Interviewer: We start from a nanobody designed against an acyl carrier protein from Cystobacterineae.

Target: MEAQTPVEPQAVSAYLTRLWSQLLQRDVNPSDDFFDVGGSSLAAIRMVMEVQSAYHIEIDVETFFEQSSINRLTDIIVKGVSQSAGAKKQ

Starting nanobody: QVQLVESGGGLVQPGGSLRLSCVASGFTSRRYLMNWFRQAPGKEREFVAGVVAGEGITYYADSVKGRFTVSRDDAKNTVYLQMNSLKPEDTGVYYCKRFDIPTKEKLWGQGTQVTVSS

A model of the two together, with the target as the first chain:
Amino acid sequence: MEAQTPVEPQAVSAYLTRLWSQLLQRDVNPSDDFFDVGGSSLAAIRMVMEVQSAYHIEIDVETFFEQSSINRLTDIIVKGVSQSAGAKKQ
Amino acid sequence: QVQLVESGGGLVQPGGSLRLSCVASGFTSRRYLMNWFRQAPGKEREFVAGVVAGEGITYYADSVKGRFTVSRDDAKNTVYLQMNSLKPEDTGVYYCKRFDIPTKEKLWGQGTQVTVSS
Repeated sequence: MEAQTPVEPQAVSAYLTRLWSQLLQRDVNPSDDFFDVGGSSLAAIRMVMEVQSAYHIEIDVETFFEQSSINRLTDIIVKGVSQSAGAKKQ
Repeated sequence: QVQLVESGGGLVQPGGSLRLSCVASGFTSRRYLMNWFRQAPGKEREFVAGVVAGEGITYYADSVKGRFTVSRDDAKNTVYLQMNSLKPEDTGVYYCKRFDIPTKEKLWGQGTQVTVSS
């Protein structure tokens, strides 16, 4: 496990809040929908790619577009890190 | 009814090029993701490259970055995957997958075989 970035749900949520605030240049809440708070498709792709690199996981871009909040992405990341050896690969 | 049809696969030597097409029909929304995946024999299907329709933003797996390019022709409802500098590791069945952003509906194409062999 290569976790330079904390993987507890609260720490993941804090990391994402900072990342989104930097990308969108505004304060955001964990329940906000990325696109409702000014996110563009470009920003969404950049954000997903950065998160994949930071946590060394694969994130299905479609899954983020389905459920576009920090709360949901936190769950995806936590599951992805715990499943890094076996997500959908079994 | 909606359809995705891939074409353009084939047998090619290492270092060669192919262009895959994914023709979409029956869709009315212009807000969608079109992603290319591939599946090598004995392996899981893996993401290759994709595009967000409407804005034309593309994104790539690290293994293909710099060699593959996604493009669109909206008039033909077609997404292309230009594959250059092909390697034996690129061998597999290539699928396009459409994710409709408003409805969340997903559809896979049937796939087209790409074989890179010396």

How does it sit?

Designer: All structures and outcomes here are computed, not measured, and numbering runs sequentially along each chain. In CDR2, the binder's Val52, Ile57 and Tyr59 cover a mostly hydrophobic helical patch formed by the target's Ser41, Leu42, Ile45 and Val61. Leu33 of CDR1 and Phe99 and Ile101 of CDR3 gather around the target's Phe65. The binder's Lys97 and Lys106 form salt bridges with target Glu62 and Glu66, respectively.

Interviewer: What about leucine in place of Ile57 and valine in place of Phe99?

Designer: Ile57 touches the target's Ser41, Leu42 and Ile45, and Phe99 its Glu62, Phe65 and Glu66. The pair is predicted to impair binding severely. No reliable pose emerges, so neither change can be singled out.

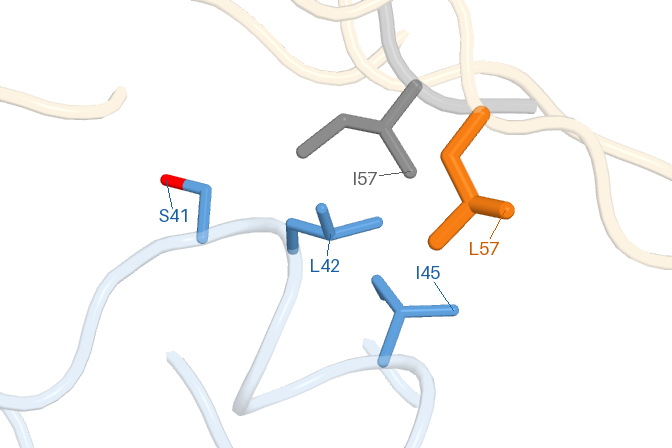
Leucine replacing Ile57 near target Ser41, Leu42 and Ile45, with old side chains gray, new ones orange and target residues blue. Only one of the repeated predictions is pictured each time, with dashes for its possible hydrogen bonds; the text goes by what most predictions agree on, which may be fewer bonds.

Interviewer: And threonine in place of Lys97, with tyrosine in place of Phe99?

Designer: Both old residues meet the target's Glu62, the lysine through a salt bridge. This variant scores below the starting design, and its placement is uncertain. Losing the charge pair could contribute.

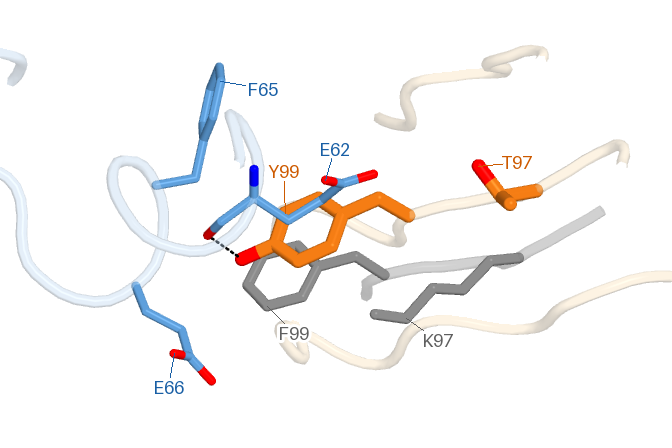
Threonine at 97 and tyrosine at 99, with target Glu62, Phe65 and Glu66.

Interviewer: Suppose tyrosine in place of Phe99 comes with proline in place of Ile101?

Designer: Both original side chains rest against the target's Phe65. The combination is predicted to be very harmful, with no dependable pose. Proline restricts the backbone and might distort CDR3.

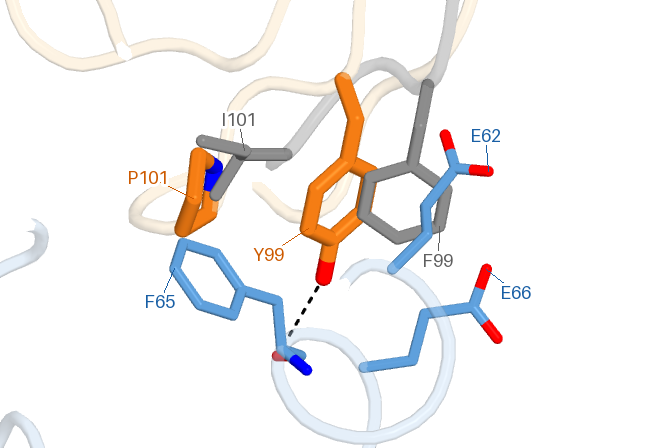
Tyrosine at 99 and proline at 101, with target Glu62, Phe65 and Glu66.

Interviewer: What of tyrosine in place of Ile57 and tryptophan in place of Tyr59?

Designer: Ile57 lies on the target's Ser41, Leu42 and Ile45, and Tyr59 on its Ile45 and Val61. Together the changes are predicted to improve binding, and both carry forward. Tyr57 trades Ser41 for Arg46, while Trp59 extends to Met49. The larger rings probably cover more of the helix, though their contributions can't be separated. Elsewhere, the binder's Glu55 gains contact with Leu42, while Leu33 loses Glu62 and Lys104 loses its packing against Glu66.

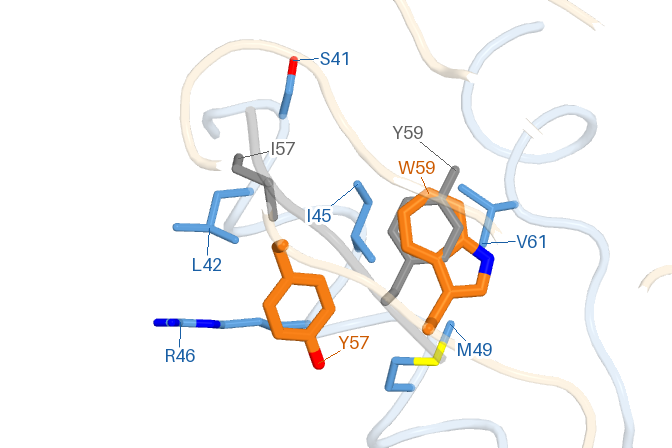
Tyrosine at 57 and tryptophan at 59, with target Ser41, Leu42, Ile45, Arg46, Met49 and Val61.

Interviewer: From there, methionine in place of Trp59 and glutamine in place of Phe99?

Designer: Trp59 covers the target's Ile45, Met49 and Val61, and Phe99 sits by its Phe65. The variant scores far below the best design so far and finds no convincing pose. Flexible chains may be poor substitutes for broad rings.

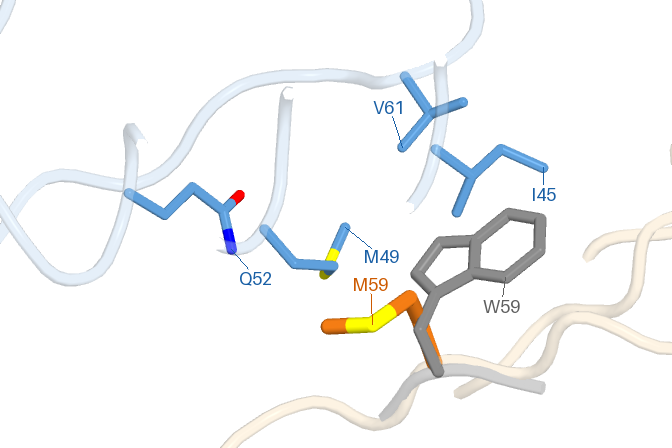
Methionine at 59, laid onto the earlier pose, with target Ile45, Met49, Gln52 and Val61.

Interviewer: How about tyrosine in place of Glu55 and asparagine in place of Phe99?

Designer: Glu55 touches the target's Leu42, and Phe99 its Glu62, Phe65 and Glu66. These changes are predicted to impair binding greatly. With no trustworthy pose, I can only suspect the missing ring at 99.

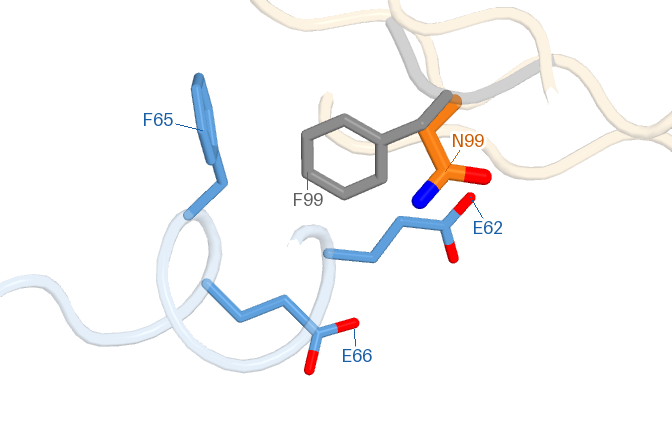
Asparagine at 99, laid onto the earlier pose, with target Glu62, Phe65 and Glu66.

Interviewer: What does leucine in place of Val52 do?

Designer: At this stage Val52 reaches only the target's Ile45. The change is predicted to be very helpful, and it joins the best design so far. Leu52 touches Ser41 and Leu42 as well, so the longer hydrophobic chain likely fills space that valine leaves open. The binder's Lys104 also shifts its backbone hydrogen bond from the target's Phe65 to Glu66, and lies against that glutamate again.

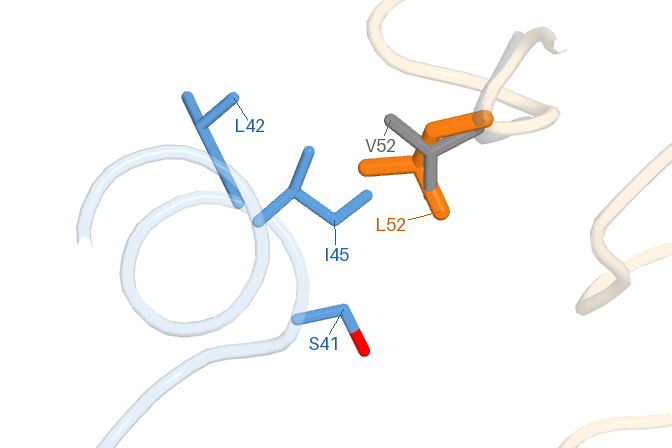
Leucine replacing Val52, with target Ser41, Leu42 and Ile45.

Interviewer: And glutamine in place of Asn35, with tyrosine in place of Phe99?

Designer: The binder's Asn35 hydrogen-bonds to the target's Glu62, which Phe99 also touches. The pair is predicted to be harmless, but offers no gain and isn't kept. Gln35 preserves the hydrogen bond and Tyr99 the ring's contacts, although Lys104 loses its packing against Glu66. Tyrosine seems tolerable here, hinting that its partners mattered in the earlier variants, though the background differs.

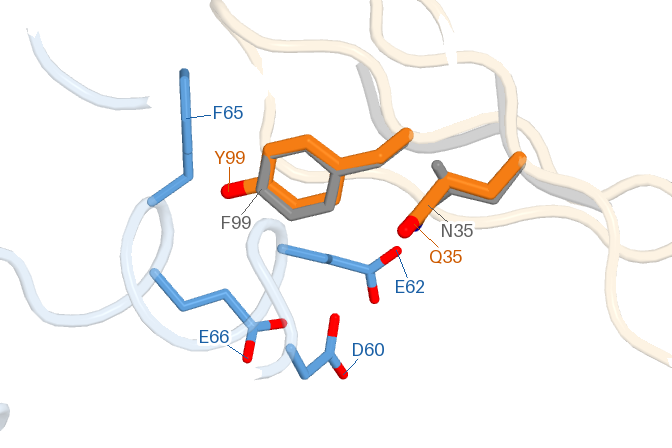
Glutamine at 35 and tyrosine at 99, with target Asp60, Glu62, Phe65 and Glu66.

Interviewer: What happens with serine in place of Leu33?

Designer: Leu33 leans on the target's Phe65. This variant scores far below the best design so far. Ser33 makes no lasting contact, presumably being too short and polar to cover the ring. The binder's Lys104 also moves its hydrogen bond back to the Phe65 backbone, and Lys106 loses a contact with Glu62.

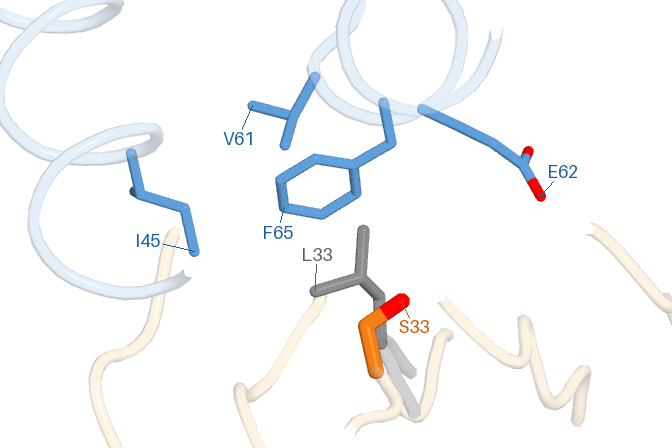
Serine replacing Leu33, with target Ile45, Val61, Glu62 and Phe65.

Interviewer: Take alanine in place of Leu52 and histidine in place of Phe99.

Designer: Leu52 spans the target's Ser41, Leu42 and Ile45, while Phe99 adjoins its Phe65. The pair is predicted to be highly harmful, and the pose is unresolved. Alanine is smaller and histidine more polar, so both hydrophobic patches may suffer.

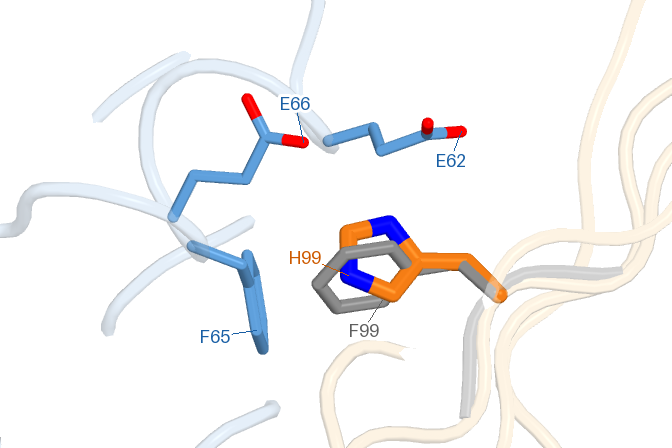
Histidine at 99, laid onto the earlier pose, with target Glu62, Phe65 and Glu66.

Interviewer: What about just threonine in place of Phe99?

Designer: The ring lies across the target's Glu62, Phe65 and Glu66. Replacing it is predicted to impair binding sharply. Thr99 hydrogen-bonds to Glu62 but gives up that packing, while the binder's Lys104 loses its bond to the Glu66 backbone and Lys106 its contact with Glu62. A hydrogen bond apparently can't compensate for a large aromatic surface.

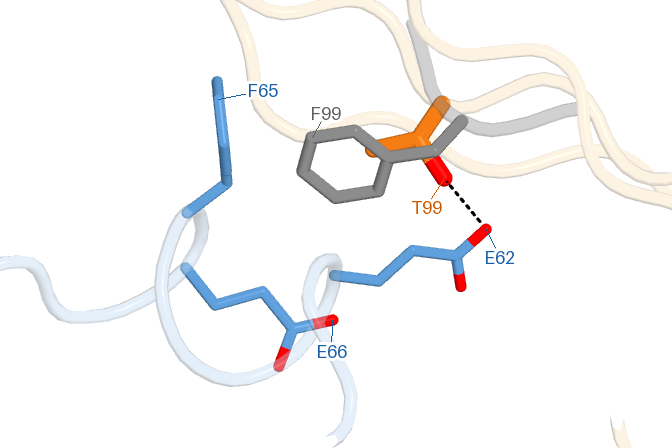
Threonine replacing Phe99, with target Glu62, Phe65 and Glu66.

Interviewer: And arginine in place of Leu33, with valine in place of Ile101?

Designer: Both old residues flank the target's Phe65. The variant scores far below the best design so far, without a credible pose. Added charge or reduced hydrophobic bulk beside that ring could be responsible.

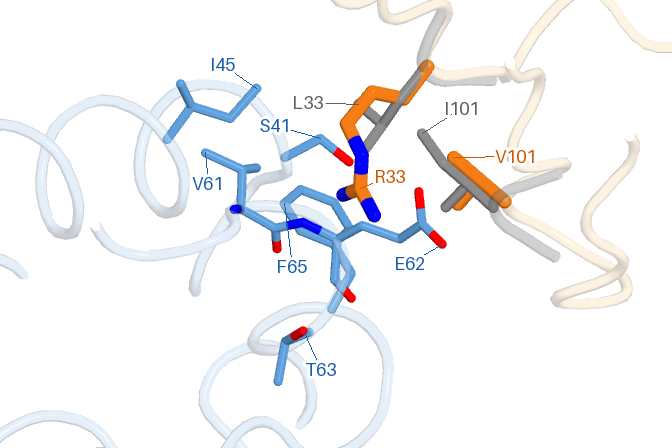
Arginine at 33 and valine at 101, laid onto the earlier pose, with target Ser41, Ile45, Val61, Glu62, Thr63 and Phe65.

Interviewer: How do tryptophan in place of Ile101 and tyrosine in place of Lys106 fare?

Designer: Ile101 touches the target's Phe65; Lys106 touches its Glu62 and forms a salt bridge with Glu66. Together the changes are predicted to be very harmful. Trp101 keeps Phe65 and also reaches the target's Phe35 and Ser41, but Tyr106 has no stable contact and Lys104 loses its backbone hydrogen bond. The lost polar interactions may outweigh the added packing, or tryptophan may itself fit poorly.

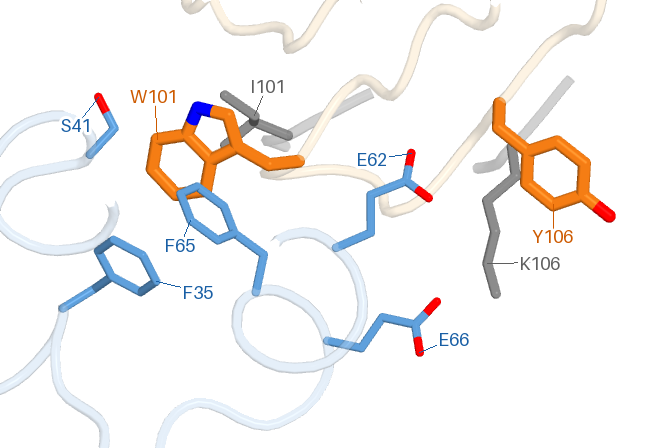
Tryptophan at 101 and tyrosine at 106, with target Phe35, Ser41, Glu62, Phe65 and Glu66.

Interviewer: Consider aspartate in place of Leu52 and histidine in place of Tyr57.

Designer: Both original residues cover the target's Leu42 and Ile45. The result scores far below the best design so far, and no clear pose forms. Burying aspartate against hydrophobic side chains is probably costly, though histidine may contribute.

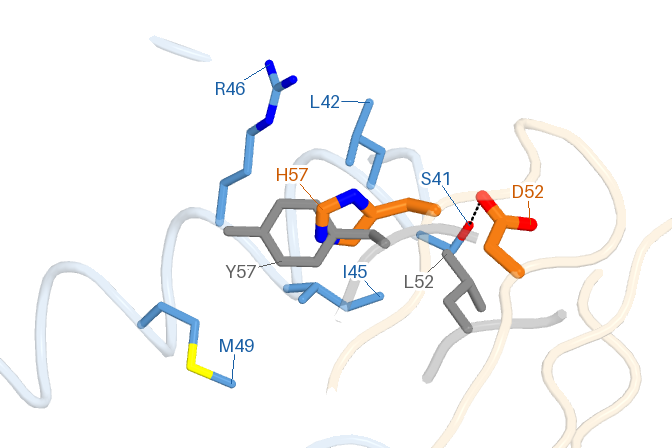
Aspartate at 52 and histidine at 57, with target Ser41, Leu42, Ile45, Arg46 and Met49.

Interviewer: And alanine in place of Leu52, with methionine in place of Trp59?

Designer: Leu52 and Trp59 both contact the target's Ile45. This pair is predicted to impair binding heavily, leaving the placement in doubt. Shrinking both plausibly uncovers too much of the helix.

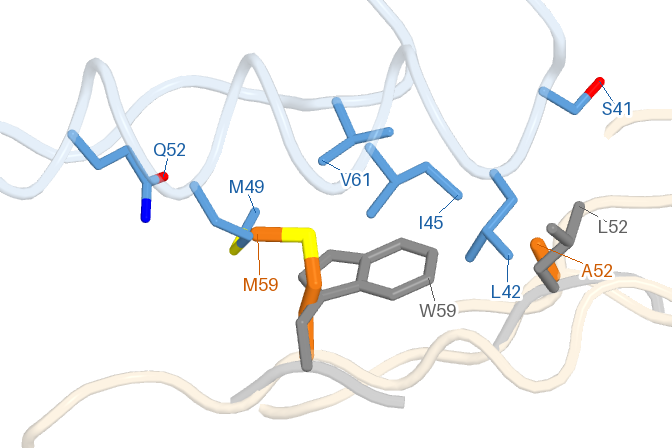
Alanine at 52 and methionine at 59, laid onto the earlier pose, with target Ser41, Leu42, Ile45, Met49, Gln52 and Val61.

Interviewer: What about threonine in place of Tyr57?

Designer: Tyr57 lies along the target's Leu42, Ile45 and Arg46. The change is predicted to be harmful. Thr57 retains only Leu42, suggesting that the ring's reach matters, and the binder's Lys106 loses contact with Glu62.

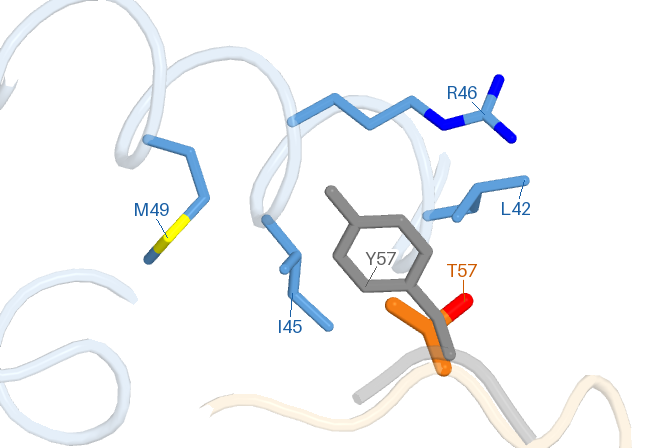
Threonine replacing Tyr57, with target Leu42, Ile45, Arg46 and Met49.

Interviewer: Which design comes out best overall?

Designer: The one with leucine in place of Val52, tyrosine in place of Ile57 and tryptophan in place of Tyr59. It scores far above the start, with moderate confidence in its predicted interface.

Final nanobody: QVQLVESGGGLVQPGGSLRLSCVASGFTSRRYLMNWFRQAPGKEREFVAGVLAGEGYTWYADSVKGRFTVSRDDAKNTVYLQMNSLKPEDTGVYYCKRFDIPTKEKLWGQGTQVTVSS

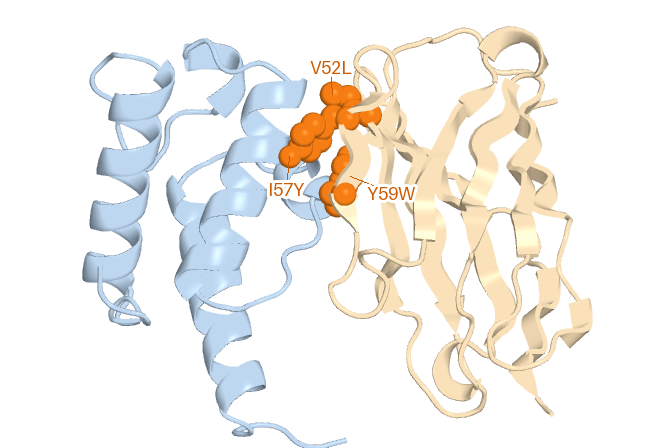
The final complex, with the target pale blue, the binder pale orange and the changed side chains as orange spheres.

Interviewer: So what does this target want from a binder?

Designer: The predictions favor generous hydrophobic coverage of the target's Leu42, Ile45, Met49 and Val61, supplied by leucine at binder position 52 and large aromatics at 57 and 59. Around the target's Phe65, they favor leucine at 33, phenylalanine or perhaps tyrosine at 99, and keeping Ile101. For its Glu62 and Glu66, they support retaining the lysines at 97, 104 and 106 and a hydrogen-bonding amide at 35, although none of these is changed alone.

The clearest things to avoid are small polar residues at 33, 57 and 99. Paired changes also caution against shrinking the side chains at 52 and 59, or putting charge against either hydrophobic patch.